Researcher: The target is the bacterial Immunity protein 22: MKNKVSIWLANFTTEEKLEEYLEFRYSELEDLPRSNFIDDFEIEYYDEDFQEAYCANNIISLKELLAPLSYSESFIDKIGDTSNSQYNSVIAIYNYKYDDQKQGKDNIQFLGVLDYEY

The starting minibinder is: MSKLLKKLLLKKAVRPQVKKLLEEEFGFDFSSDDLVELNIRVEYKDEDGEIRTISNTFLVPPDIDEEIVEEIEKVVRKTVEEFLSQ

Computed backbone of the complex, before any changes:
């Protein structure tokens, strides 16, 4: 889905734990790779090349957390001035519209789908 | 700076340079609905001397030929090296 980005907010104590959460596992029994992230949100498939994710050193504002993301200048103003007291990490999947009703878990929540521009 | 954040900021730095190259030097039109995916993988040497790879998928006009891909790779490598030298 061109021009869509799906965003999750998360809390991970280290970036290594974020990397493990997103790591693809391959099985001869399944055609598509899985990950803990994919399992938690019941995702069928997304292009790993369109994934962006990182951990900040501490809790920062939502706009600061999203600012390093590709094309963020085109969507950052669509984010309200919501305070962020919980999340230090972001996962963004570009050209993908998540429309499953899974809200998340204690440490990760689906934020929403935004439009971005080149 | 964390590894993941550095990688993301590098990707953010290279995207406008690739678009600029294609538009300004080669005359490509990015306003079309028929953009295609182009994966570019470039090796670079980080601050510690270790060989790293940046991989980026760009939405670009169709018909980018191999000579233009080589120019994209040069721009990506130059941009990464400049970013790391700061």

Modeller: All structures and outcomes here are computed, so each verdict reflects a prediction rather than an assay.

Researcher: What is the net effect of changing the binder's Leu4 to Tyr?

Modeller: A net loss in predicted binding. Leu4, in the first helix, rests against the target's Glu15, Leu18, Glu19 and Tyr54. The variant has no reliable modelled placement, so crowding by the larger ring is only a guess.

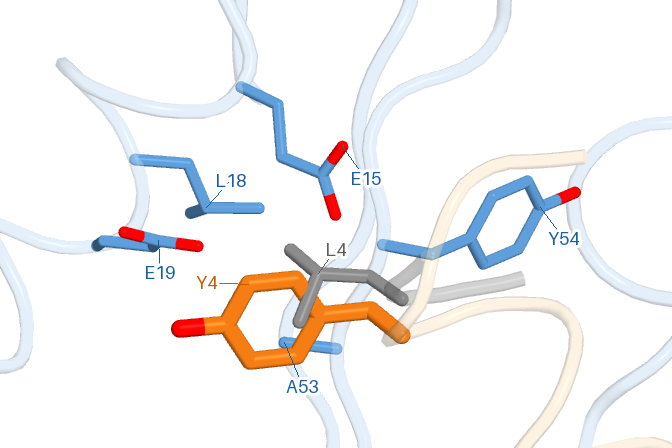
Leu4 to Tyr, with the old side chain gray, the new one orange, and target residues including Glu15, Leu18 and Tyr54 blue. Dashes in these pictures mark polar contacts in a single prediction; the text follows the consensus of the predictions, so the two can differ.

Researcher: How does Leu8 to Lys compare with the starting design?

Modeller: It probably underperforms by a wide margin. One helical turn along, Leu8 nestles among the target's Glu52, Tyr54, Pro68 and Leu69. Lysine's position is uncertain, but burying a charge there could be costly.

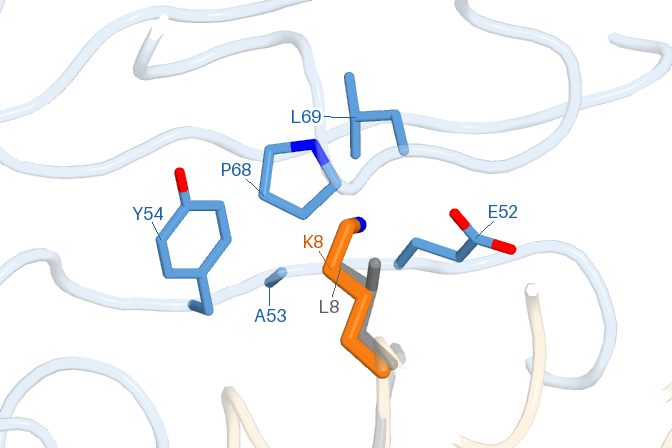
Leu8 to Lys, overlaid on the earlier pose, beside target Glu52, Tyr54 and Pro68.

Researcher: What does Leu8 to Trp do?

Modeller: It greatly impairs predicted binding, and no convincing complex emerges. Tryptophan is hydrophobic too, but may be too bulky for the space leucine fills.

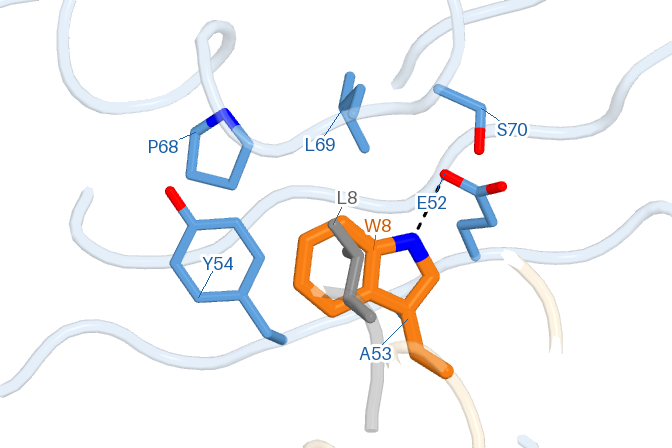
Leu8 to Trp near target Tyr54, Pro68 and Leu69.

Researcher: Would Leu8 to Arg be preferred?

Modeller: No, the starting design is expected to bind far better. Arginine could in principle pair with the target's Glu52, but no dependable structure supports that. The three replacements suggest this spot needs a medium-sized, nonpolar side chain.

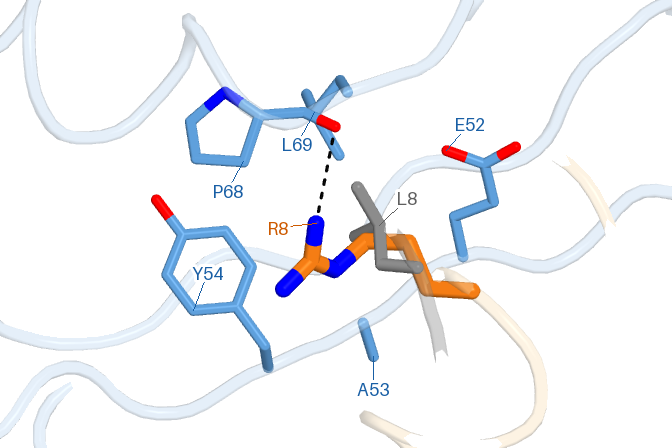
Leu8 to Arg near target Glu52, Tyr54 and Pro68.

Researcher: What is the net effect of Leu4 to Val?

Modeller: A predicted loss. Valine still touches the target's Glu15 and Tyr54 but seems too short to reach Leu18 and Glu19. The binder's Lys3 also loses its backbone hydrogen bond to target Glu15 and its salt bridge to Glu19.

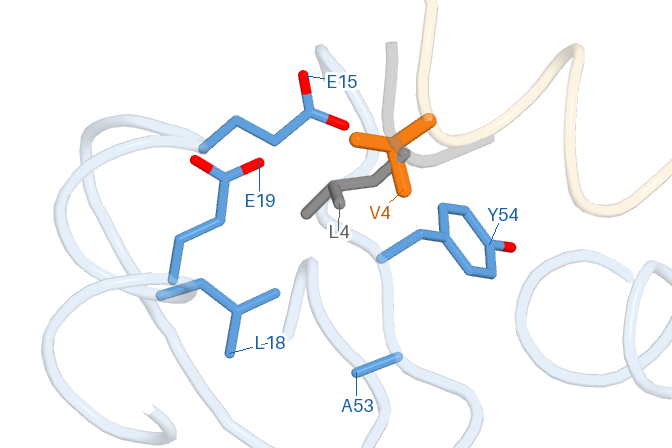
Leu4 to Val beside target Glu15, Leu18, Glu19 and Tyr54.

Researcher: How does Leu4 to Phe fare?

Modeller: It probably underperforms the starting design, and its contacts cannot be assigned with confidence. Phenylalanine lacks tyrosine's hydroxyl yet also loses, which points to the ring's size or shape as the difficulty.

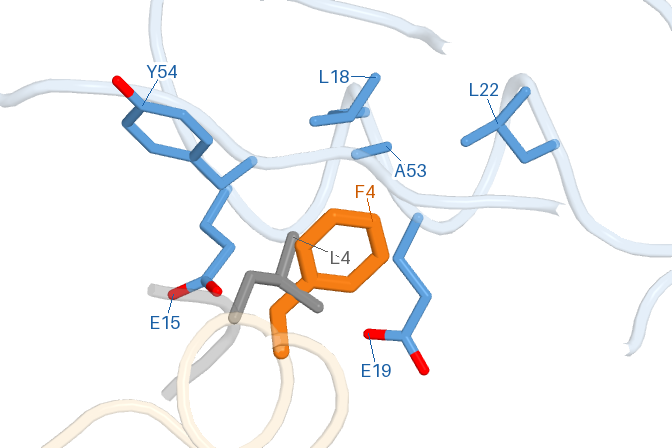
Leu4 to Phe near target Leu18, Leu22 and Tyr54.

Researcher: What does Lys12 to Phe do?

Modeller: It severely impairs predicted binding. From the first helix, Lys12 hydrogen-bonds to the target's Ser72 and the backbone of Ala67 and Leu69, lies against Pro68, and forms a salt bridge with Glu73. The variant's placement is unresolved, but a phenyl ring cannot supply those polar bonds.

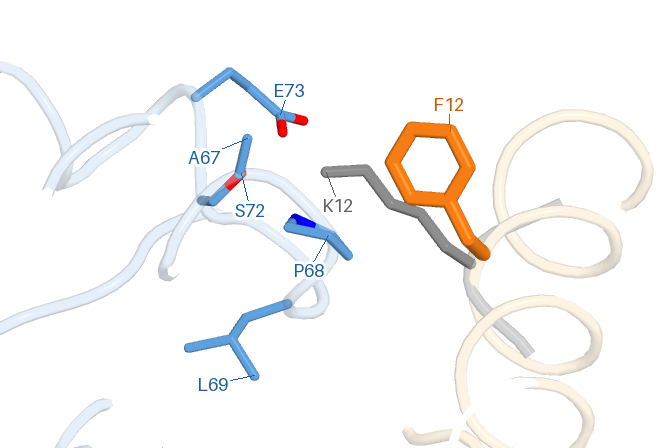
Lys12 to Phe near target Ala67, Leu69, Ser72 and Glu73.

Researcher: Would Leu59 to Pro be preferred?

Modeller: No, the starting design is predicted to bind much better. Leu59, in the second strand, leans on the target's Tyr118. The variant yields no trustworthy complex. Proline lacks a backbone amide hydrogen and may distort the strand, so the cost could extend beyond that contact.

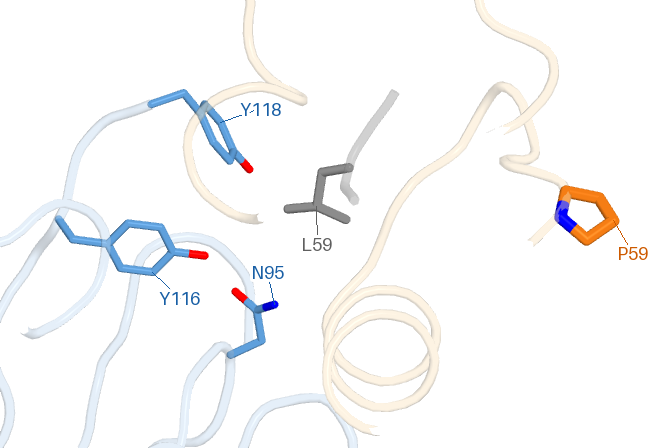
Leu59 to Pro, overlaid on the earlier pose, near target Asn95, Tyr116 and Tyr118.

Researcher: What is the net effect of Lys12 to Ile?

Modeller: A large predicted loss, with the binding arrangement left uncertain. Like phenylalanine, isoleucine has no charged tip to offer the target's backbone, Ser72 and Glu73, which may explain both results.

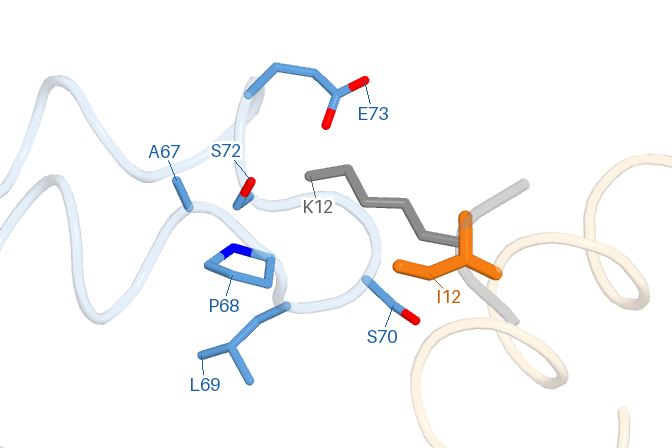
Lys12 to Ile beside target Pro68, Ser72 and Glu73.

Researcher: How does Glu37 to Ser compare?

Modeller: It probably matches the starting design, which stays. Glu37, in the first strand, touches the target's Phe50 but sits near the similarly charged Asp47. Serine only grazes target Asn95, and some helix contacts disappear. Relief from repulsion may offset the lost contacts.

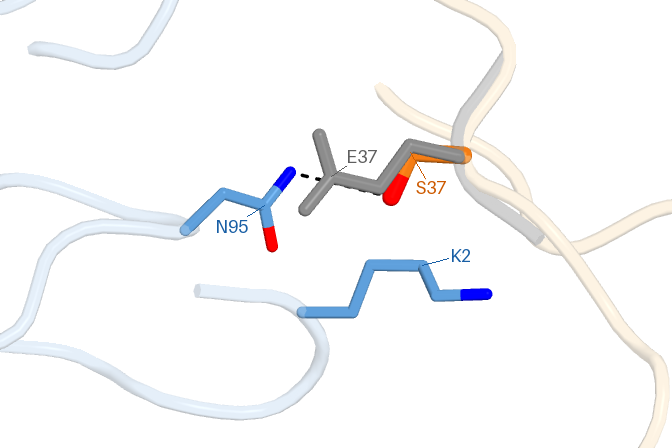
Glu37 to Ser, with the old binder overlaid on the new pose, near target Lys2 and Asn95.

Researcher: What does Arg15 to Gln do?

Modeller: It greatly enhances predicted binding, and this variant becomes the current lead. Arg15, in the first helix, forms a salt bridge with the target's Glu52 and hydrogen-bonds to Ser70 and Tyr71. Glutamine keeps only the Tyr71 bond. However, binder Lys11 now pairs with Glu52, binder Glu37 bonds to target Tyr118, and binder Leu4 reaches target Ala53. A few helix contacts go, but the shorter, neutral side chain may let the binder settle more favorably overall.

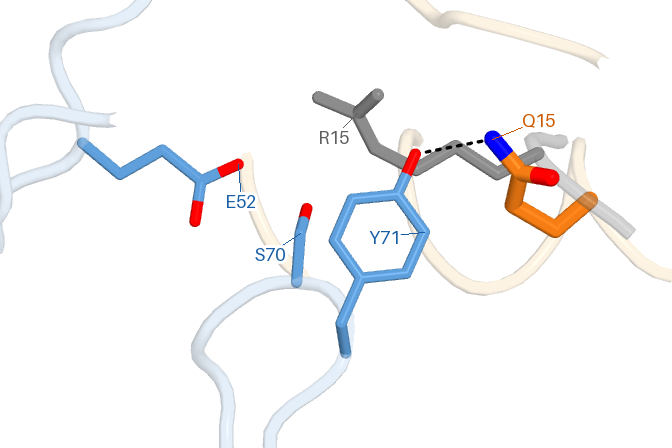
Arg15 to Gln beside target Glu52, Ser70 and Tyr71.

Researcher: Would adding Thr57 to Trp be preferred over the current lead?

Modeller: Yes, it is predicted to bind better. In the lead, this second-strand threonine touches the target's Tyr118 and makes a backbone hydrogen bond to Tyr71. Tryptophan keeps both, adds packing against Phe50, Ser70, Tyr71 and Tyr94, and hydrogen-bonds to Tyr116. Its broad ring appears to suit this aromatic pocket. The current lead now carries Gln15 and Trp57.

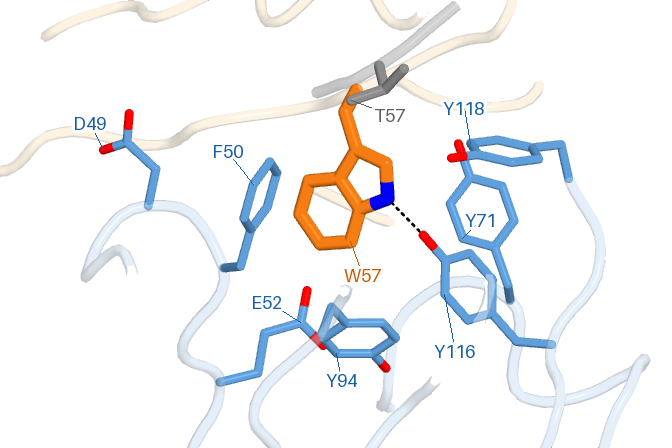
Thr57 to Trp among target Phe50, Tyr71, Tyr94, Tyr116 and Tyr118.

Researcher: What is the net effect of Phe58 to Leu?

Modeller: A net loss in modelled binding. Either side chain at this second-strand position only brushes the target's Tyr71 and Tyr118. Binder Arg41 loses its packing against target Asp49, but the contacts do not clearly explain the result.

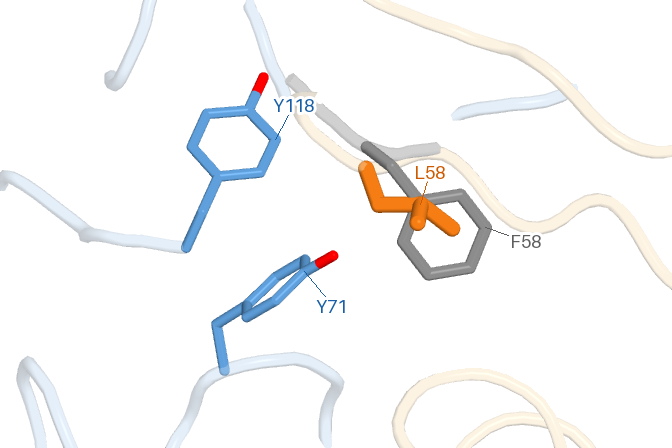
Phe58 to Leu near target Tyr71 and Tyr118.

Researcher: How does Trp57 to Leu compare with the current lead?

Modeller: It probably falls far behind. Leucine keeps contact with the target's Phe50 and the backbone bond to Tyr71, but gives up the tyrosine packing and the Tyr116 hydrogen bond. Hydrophobic character alone seems insufficient without the ring's reach.

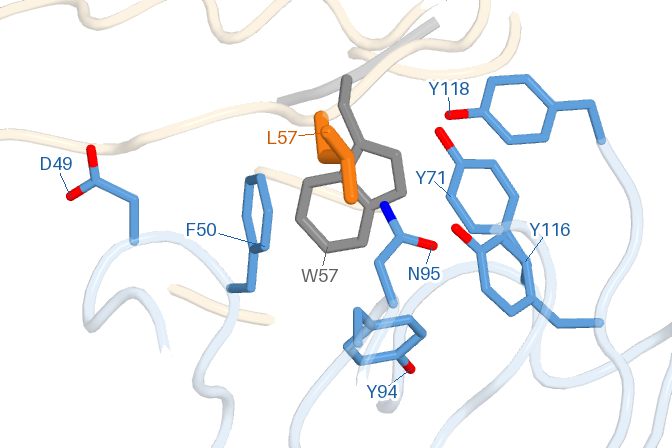
Trp57 to Leu among target Phe50, Tyr71, Tyr94 and Tyr116.

Researcher: What does Asn39 to Ile do?

Modeller: It leaves predicted binding about unchanged and is not kept. This first-strand position trades a hydrogen bond to the target's Asp49 for packing against Asp49 and Phe50, apparently an even exchange.

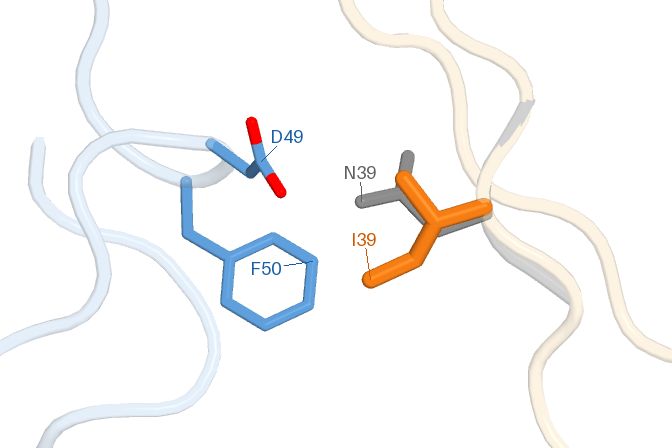
Asn39 to Ile beside target Asp49 and Phe50.

Researcher: Would Lys11 to Thr be preferred?

Modeller: No, the current lead is expected to bind far better. Lys11, in the first helix, lies along the target's Glu52 and forms a salt bridge with it. Short, uncharged threonine hardly reaches Glu52 or Ser70, suggesting that lysine's length and charge matter. Binder Glu37 also loses its bond to target Tyr118.

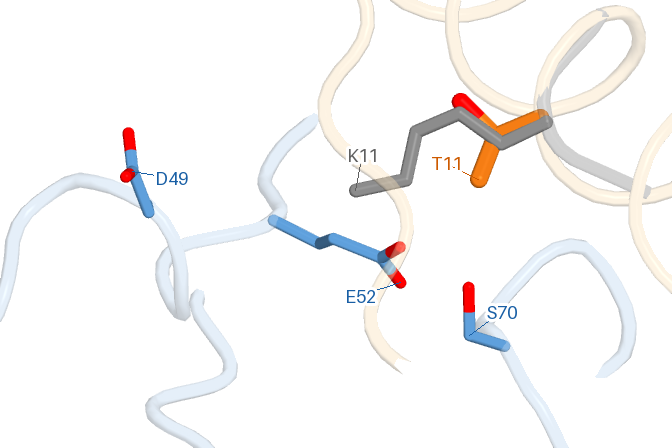
Lys11 to Thr near target Asp49, Glu52 and Ser70.

Researcher: What is the net effect of Glu37 to Asp?

Modeller: Essentially none is predicted, so Glu37 stays. The shorter acid preserves the hydrogen bonds to the target's Asn95 and Tyr118. It loses contact with target Phe50, which binder Asn39 picks up, perhaps compensating.

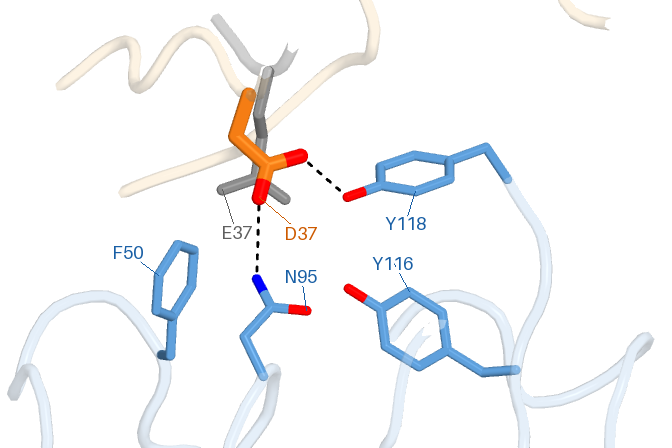
Glu37 to Asp near target Phe50, Asn95 and Tyr118.

Researcher: How does Leu4 to Lys fare?

Modeller: It probably underperforms the current lead. Lysine keeps the backbone bond to the target's Glu15 and touches Glu15, Glu19 and Tyr54, but forms no salt bridge with either acid. It loses target Leu18 and Ala53, suggesting that nonpolar fit matters more here than opposite charge.

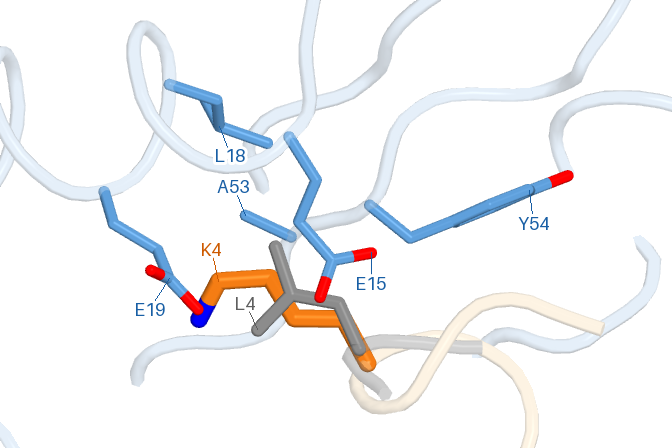
Leu4 to Lys beside target Glu15, Leu18, Glu19 and Ala53.

Researcher: Which design is best overall?

Modeller: The one carrying Arg15 to Gln and Thr57 to Trp, predicted to bind far better than the start, with a confidently modelled interface: MSKLLKKLLLKKAVQPQVKKLLEEEFGFDFSSDDLVELNIRVEYKDEDGEIRTISNWFLVPPDIDEEIVEEIEKVVRKTVEEFLSQ

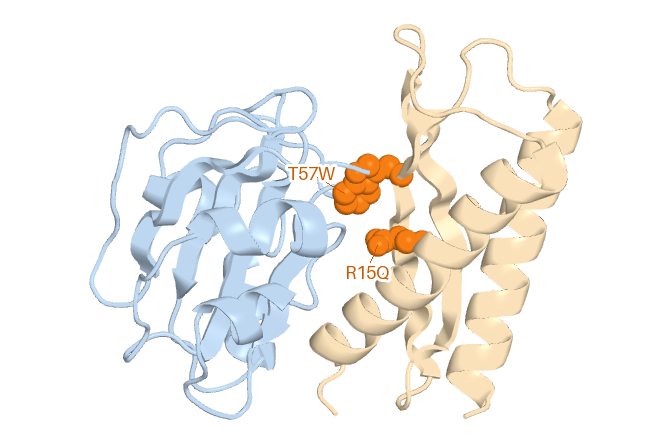
The final complex, with the target pale blue, the binder pale orange, and the changed side chains, Gln15 and Trp57, as orange spheres.

Researcher: What does this target want from a binder?

Modeller: Along the binder's helix, the predictions favor leucines at positions 4 and 8, against the target surface around Tyr54. They favor lysine at 11 for target Glu52, lysine at 12 for the target's loop backbone, Ser72 and Glu73, and glutamine over arginine at 15, beside target Ser70 and Tyr71.

On the strands, they favor tryptophan at 57 to fill the target's aromatic pocket, with Phe58 and Leu59 retained beside it. Binder positions 37 and 39 look more tolerant, accepting serine or aspartate at the first and isoleucine at the second.

They argue against aromatic or positively charged side chains at 4 and 8, valine at 4, threonine at 11, nonpolar residues at 12, leucine at 57 or 58, and proline at 59.